Engineer: A lone histidine sits beside a run of glutamates at the site on our target, the HicB-like antitoxin of toxin-antitoxin system domain-containing protein from Pleomorphomonas. The binder is an antibody Fv.

The target sequence: MAYAVALIHEEENSSFGVSFPDFPGCVSAASNLNDAIARAAVALAAHVKTLGENSQTLPALRTIDDIRRTLEIREAIIAAVPVDMPGKSIPVQITLNEHLLAALDRSAKASGTTRSDKIAEAIRASLRV

The starting binder: VH: QVQLQESGPGLVKPSETLSLTCTVSGFPVSGSSWHWVRQAPGKGLEWLGVISKSGSAKYNTPFTSRLTISVDTSKNQFSLKLSSVTAADTAVYYCARTKMLTLLHWGQGTLVTVSS VL: EIVLTQSPDFQSVTPKEKVTITCRASQSVIIFLHWYQQKPDQSPKLLIKHITTLASGIPSRFSGSGSGTDFTLTINSLEAEDAATYYCQQNLKYPFTFGQGTKLEIK

Predicted starting complex, target first:
Amino acid sequence: MAYAVALIHEEENSSFGVSFPDFPGCVSAASNLNDAIARAAVALAAHVKTLGENSQTLPALRTIDDIRRTLEIREAIIAAVPVDMPGKSIPVQITLNEHLLAALDRSAKASGTTRSDKIAEAIRASLRV
Amino acid sequence: QVQLQESGPGLVKPSETLSLTCTVSGFPVSGSSWHWVRQAPGKGLEWLGVISKSGSAKYNTPFTSRLTISVDTSKNQFSLKLSSVTAADTAVYYCARTKMLTLLHWGQGTLVTVSS
Amino acid sequence: EIVLTQSPDFQSVTPKEKVTITCRASQSVIIFLHWYQQKPDQSPKLLIKHITTLASGIPSRFSGSGSGTDFTLTINSLEAEDAATYYCQQNLKYPFTFGQGTKLEIK
Repeated sequence: MAYAVALIHEEENSSFGVSFPDFPGCVSAASNLNDAIARAAVALAAHVKTLGENSQTLPALRTIDDIRRTLEIREAIIAAVPVDMPGKSIPVQITLNEHLLAALDRSAKASGTTRSDKIAEAIRASLRV
Repeated sequence: QVQLQESGPGLVKPSETLSLTCTVSGFPVSGSSWHWVRQAPGKGLEWLGVISKSGSAKYNTPFTSRLTISVDTSKNQFSLKLSSVTAADTAVYYCARTKMLTLLHWGQGTLVTVSS
Repeated sequence: EIVLTQSPDFQSVTPKEKVTITCRASQSVIIFLHWYQQKPDQSPKLLIKHITTLASGIPSRFSGSGSGTDFTLTINSLEAEDAATYYCQQNLKYPFTFGQGTKLEIK
């Protein structure tokens, strides 16, 4: 579970607005603080999902301390909002025994999945032991 | 609806103190941070300073020795005093309110001319 | 102090054309970069906050982009009413600073 820094501030047409320093354009607003944070978490999750689905670069997340040291305006409430940062697929090149790879491919086809998924499944099973 | 209106003398003699008042309506002056920004004729915008809800002020570096921003909650006003003025202080002076971490509400501006 | 440098200082433009104004910061301002529009004899008006977010009532032909130190204001199809001076402004650190301004005139 990762955390993104949110800034909660007075909004033009409501009591509270929220923005995210690491995610330009990701905003929310509500008439009270609790709703503003809750809506911000929903907006952030949707924003991050869209970035992942479009294979766009996900930003590095600043900490509250990072923001506190650099932002000199004291009027915003600073909060950490939990977010599930999607992992992205990274291409790798590997060499496997010809017969082992053929068996893997047969297993993937029988399971209705891909070679890559089957390899990832095997890696996860191995690391759990 | 928040409205801000600057008032004060339009003419100030060199070496004297420029004094301006911003009258706030539609919102309590104690509830926000308030800014002064100026613009010399034909020039760009220059931020002068801010006074926060707590009464703490921050001033732009060239003005730290001669600028005072203060609040009068009984009149719902905040004010600017700039001492030892010269012709270089001739400008339109704007008061402004922070909202959404930005300067959203601005007064109309008032021209102050420094001339003997 | 964070210096904001705009380009160009002045531009004469034809209606319906795309206009691009740039702002470069002397150090990163994160998302704390905003754009203001000032028409002759008027107070500045907030146009875009936090790089990309249009202020209330601002037409969708205006857009903002950029990150860190390099920022752009775009007017996709210029209207006659857009003749004004445009300023970028940062509020990450005191003192707050403005760019020197970009004046747009209609041909």

Analyst: All the structures and binding effects here are computed predictions, not measurements. HC and LC mark the binder's heavy and light chains, each numbered sequentially. The template is the best design so far, and each mutant is built on it and compared with it.

Engineer: Could HC K58L give the binder a tighter hold on the target?

Analyst: No, the predicted hold is far looser. HC K58, in CDR-H2, has no steady target contact, yet with leucine the binder cannot be placed reliably. The contacts don't explain this.

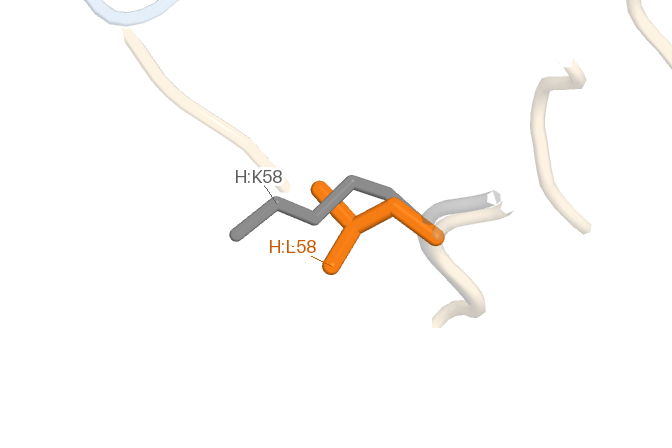
HC K58L is overlaid on the template's pose, old side chain gray and new orange, with no target residue (blue in other close-ups) near enough to draw. Here and below, any dashes link polar atoms that lie close in one sampled model; some don't hold up in repeat predictions, and the text doesn't count them.

Engineer: How would you characterise the outcome of HC M100E?

Analyst: Severely impaired binding is predicted. HC M100, in CDR-H3, lies against target H9, E11 and E12, and its backbone hydrogen-bonds to that of E10. The mutant has no dependable binding position, plausibly because the new negative charge is repelled by those glutamates.

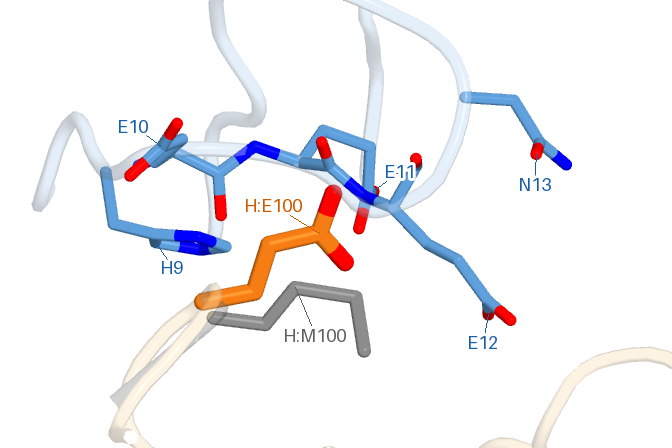
HC M100E is overlaid on the template's pose beside target H9, E10, E11, E12 and N13.

Engineer: Does LC I30T bind better or worse than the template?

Analyst: Far worse, by prediction. LC I30, in CDR-L1, rests against target P21 and R62, while the mutant's placement is uncertain. Threonine is smaller and more polar, so it probably covers the proline ring and the arginine's hydrocarbon stem less well.

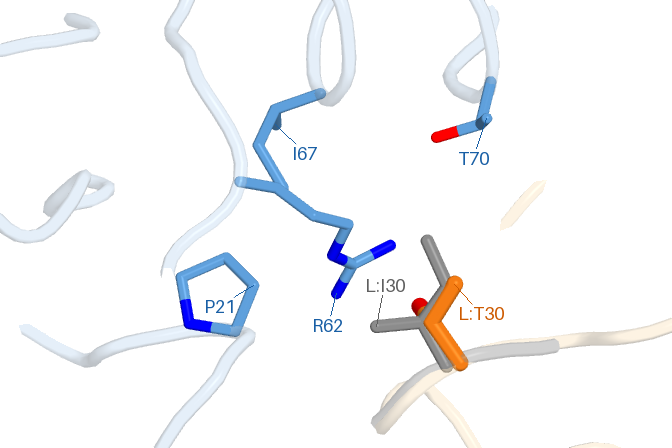
LC I30T appears with target P21, R62, I67 and T70.

Engineer: What does HC L101N do to the strength of the complex?

Analyst: It greatly weakens the modelled complex. HC L101, in CDR-H3, sits against target L7, H9 and A76, and with asparagine no convincing arrangement emerges. An amide on this largely nonpolar patch would likely give up its hydrogen bonds to water for little return. The starting design remains the template.

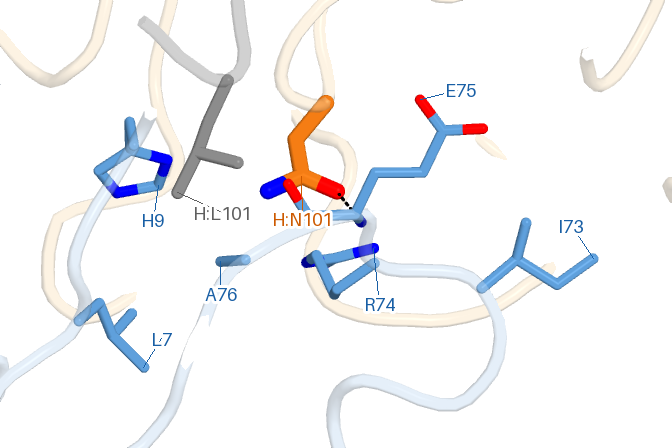
HC L101N is shown among target L7, H9, I73, R74, E75 and A76.

Engineer: True or false: HC K99L and the template bind about equally?

Analyst: False; the mutant is predicted to bind better and becomes the template. HC K99, in CDR-H3, lies along target E10, E11 and E12, hydrogen-bonding to the backbone of E11 and E12. Leucine keeps the packing without those bonds. Meanwhile, target I73 gains contact with HC L101 and loses it with LC N91.

Lysine looks a natural partner for glutamates, but it forms no salt bridge here. Leucine may cover their hydrocarbon portions without the cost of burying a charge.

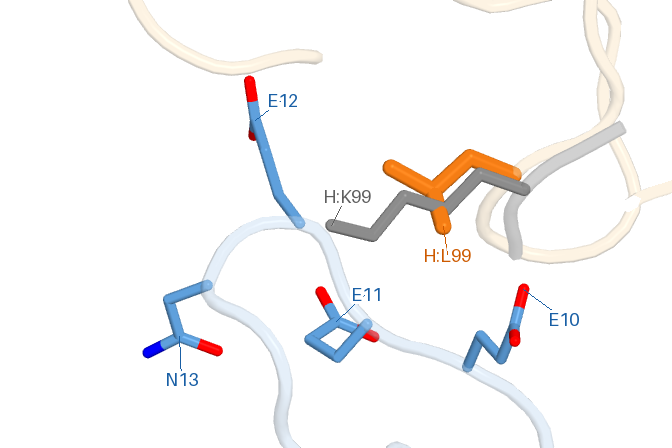
HC K99L appears beside target E10, E11, E12 and N13.

Engineer: What does HC L99Y do to binding?

Analyst: It sharply weakens predicted binding, so leucine stays. Where leucine spans target E10 to E12, tyrosine meets only E11. Target E10 also loses its salt bridge with HC R97 and its backbone hydrogen bond with HC M100, and HC L101 leaves target L7. The bulky ring seems to dislodge the surrounding loop.

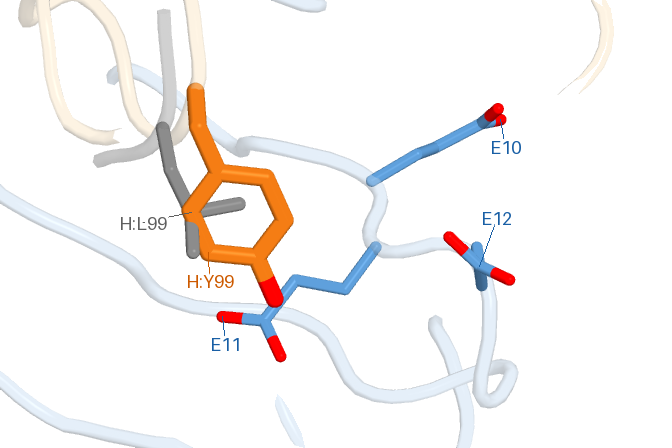
HC L99Y is drawn with target E10, E11 and E12.

Engineer: Could HC L101N tighten the hold now that the template carries HC L99?

Analyst: No, the computed hold is again far looser. Here HC L101 touches target L7, H9, I73, E75 and A76, and the asparagine mutant has no reliable placement. The same result on both templates suggests that this patch needs a nonpolar partner.

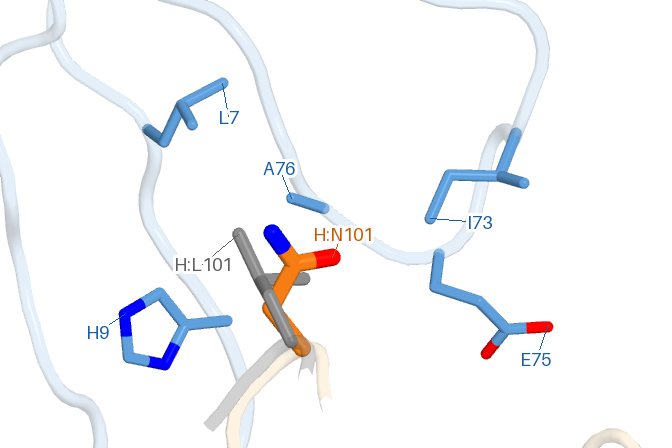
HC L101N appears with target L7, H9, I73, E75 and A76.

Engineer: Characterise the binding outcome of LC I31F.

Analyst: Improved binding is predicted, and the mutation joins the template. LC I31, in CDR-L1, touches target P21 and P24. Phenylalanine keeps these and extends to L7, S19 and F20. Aromatic rings pack well against prolines, and this one appears to fill a mostly hydrophobic surface that isoleucine only partly covers.

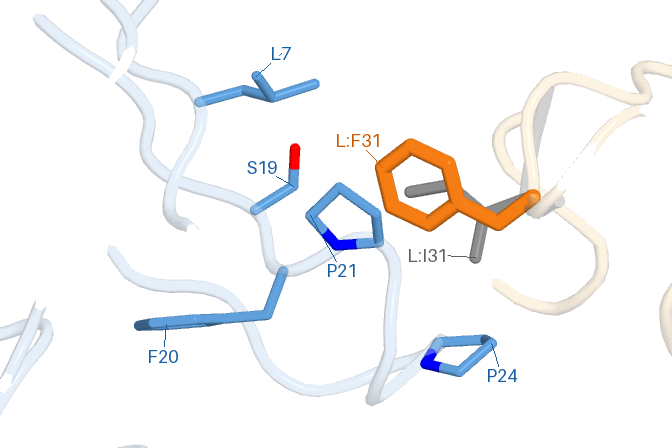
LC I31F is shown with target L7, S19, F20, P21 and P24.

Engineer: Tell me whether LC F31M leaves binding better or worse.

Analyst: Worse, as modelled, so phenylalanine stays. Methionine retains target F20 and P21 but gives up L7, S19 and P24, and LC Y94 loses contact with target I73. Since isoleucine also trails phenylalanine, hydrophobicity alone seems insufficient; the broad, rigid ring probably matters.

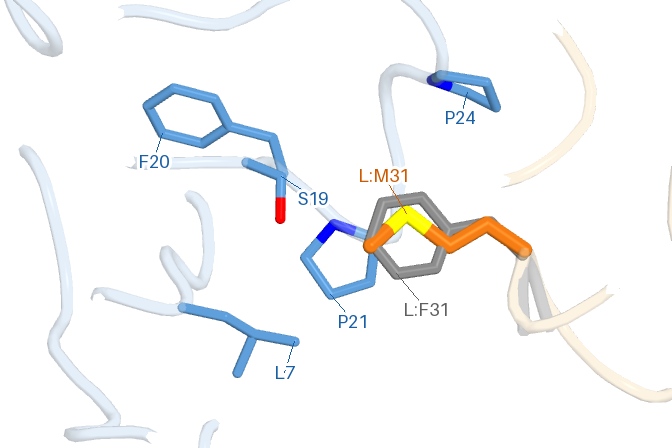
LC F31M is drawn beside target L7, S19, F20, P21 and P24.

Engineer: What does LC S28Y do to the strength of the complex?

Analyst: It weakens it in the prediction, and the template keeps serine. Either side chain at this CDR-L1 position only grazes target R62, so the contacts offer no clear reason for the loss.

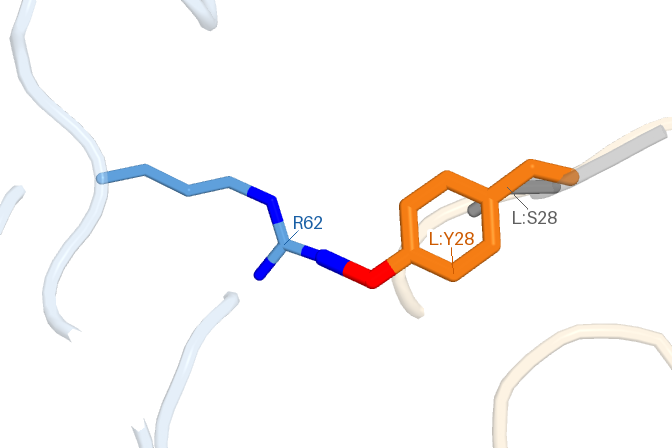
LC S28Y appears near target R62.

Engineer: Suppose I claim that HC T98F and the template bind about equally. True or false?

Analyst: False; the mutant is expected to bind better, and it is the new template. HC T98, in CDR-H3, touches target E75, while phenylalanine reaches I73 as well. Elsewhere, HC K53 in CDR-H2 gains a salt bridge to target E10. Covering the nonpolar isoleucine is a plausible benefit, and the new charge pair may contribute.

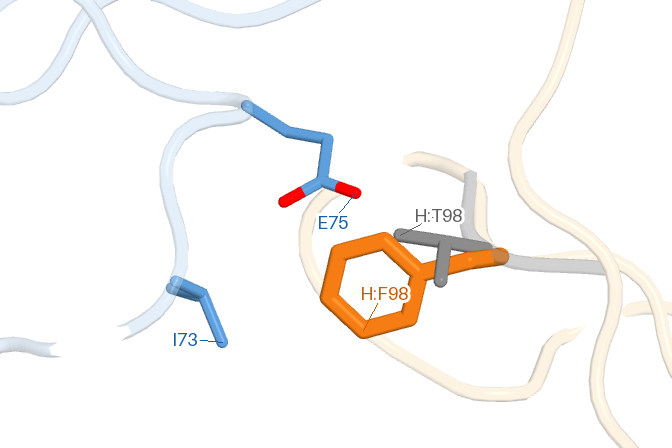
HC T98F is shown with target I73 and E75.

Engineer: What does HC F98V do to binding?

Analyst: It weakens predicted binding, so phenylalanine is retained. Valine keeps target E75 but loses I73, and the hydrogen bond from HC H105 to target E12 disappears. Valine is nonpolar but about the size of threonine, which suggests that this position needs reach.

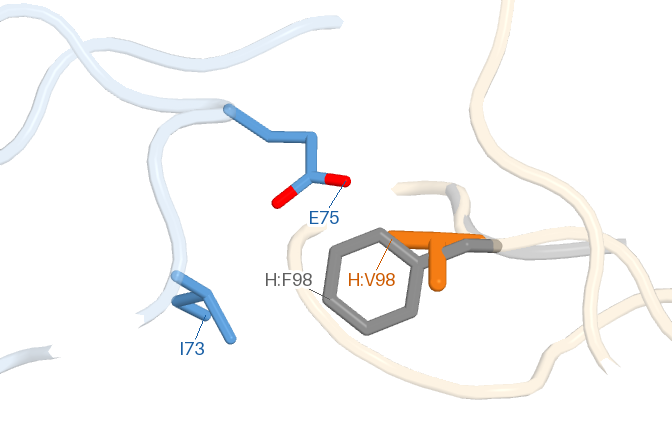
HC F98V is drawn beside target I73 and E75.

Engineer: Could LC Y94W give a tighter hold?

Analyst: No, the modelled hold stays similar, and the template keeps tyrosine. Both residues, in CDR-L3, lie against target E72 and I73 and hydrogen-bond to E72 through their own backbone. Tryptophan adds a hydrogen bond to the backbone of E72 without evident benefit, perhaps because it merely replaces one to water.

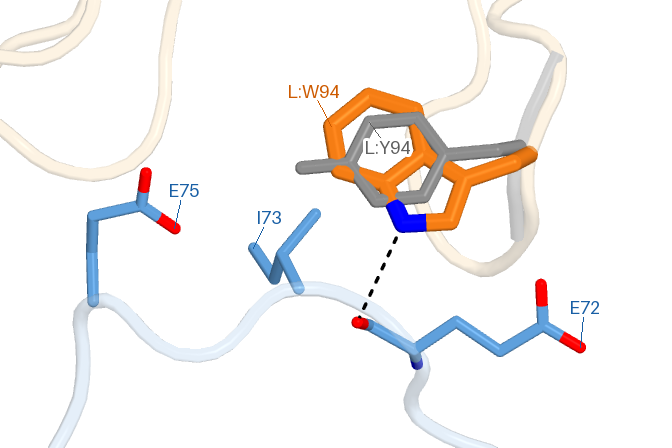
LC Y94W appears with target E72, I73 and E75.

Engineer: How would you characterise HC M100N?

Analyst: Predicted binding is essentially unchanged, and methionine stays. Both residues touch target E11 and pair backbone to backbone with E10, a bond that needs no particular side chain. Tolerance of neutral asparagine points to charge as glutamate's problem, although that mutant comes from an earlier template.

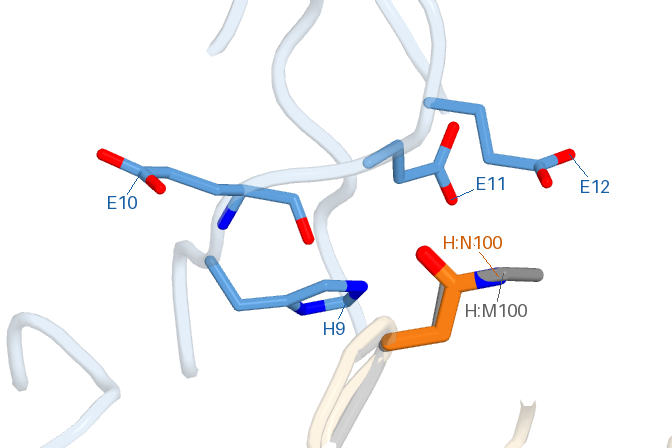
HC M100N is shown beside target H9, E10, E11 and E12.

Engineer: Which design ranks best overall?

Analyst: The one carrying HC T98F + HC K99L + LC I31F. Its predicted binding is far better than the starting design's, and its interface is modelled with confidence.

Its sequence: VH: QVQLQESGPGLVKPSETLSLTCTVSGFPVSGSSWHWVRQAPGKGLEWLGVISKSGSAKYNTPFTSRLTISVDTSKNQFSLKLSSVTAADTAVYYCARFLMLTLLHWGQGTLVTVSS VL: EIVLTQSPDFQSVTPKEKVTITCRASQSVIFFLHWYQQKPDQSPKLLIKHITTLASGIPSRFSGSGSGTDFTLTINSLEAEDAATYYCQQNLKYPFTFGQGTKLEIK

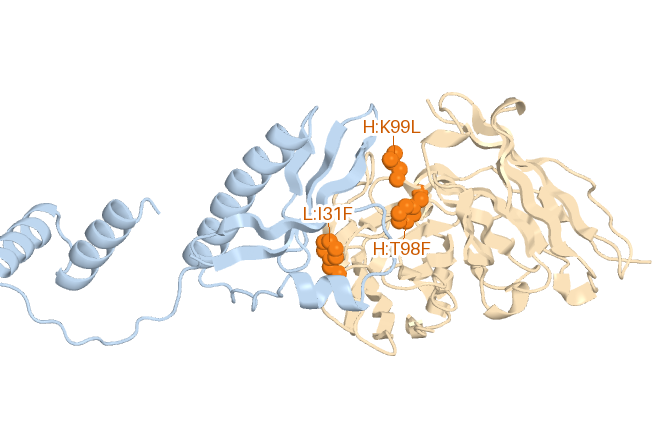
The whole final complex has the target in pale blue and the binder in pale orange, with HC T98F + HC K99L + LC I31F as orange spheres.

Engineer: What does this target want from a binder?

Analyst: The predictions favor well-fitted nonpolar side chains, despite the site's many glutamates. In CDR-H3, that means phenylalanine at HC 98 to reach target I73, leucine at HC 99 along target E10 to E12, and leucine at HC 101 against target L7, H9 and A76. In CDR-L1, they favor isoleucine at LC 30 by target R62, and phenylalanine at LC 31 across the patch around target P21 and P24.

Polar contacts accompany that packing: HC K53 with target E10, HC H105 with target E12, and HC S33 with target E75. HC 100 and LC 94 bond through their backbones and allow some latitude, with methionine or asparagine at the former and tyrosine or tryptophan at the latter.

The predictions disfavor glutamate at HC 100, tyrosine's bulk at HC 99, small polar residues at HC 101 or LC 30, and giving up the rings at HC 98 or LC 31. They also favor keeping HC K58 and LC S28, where little contact with the target is no guarantee that a mutation is harmless.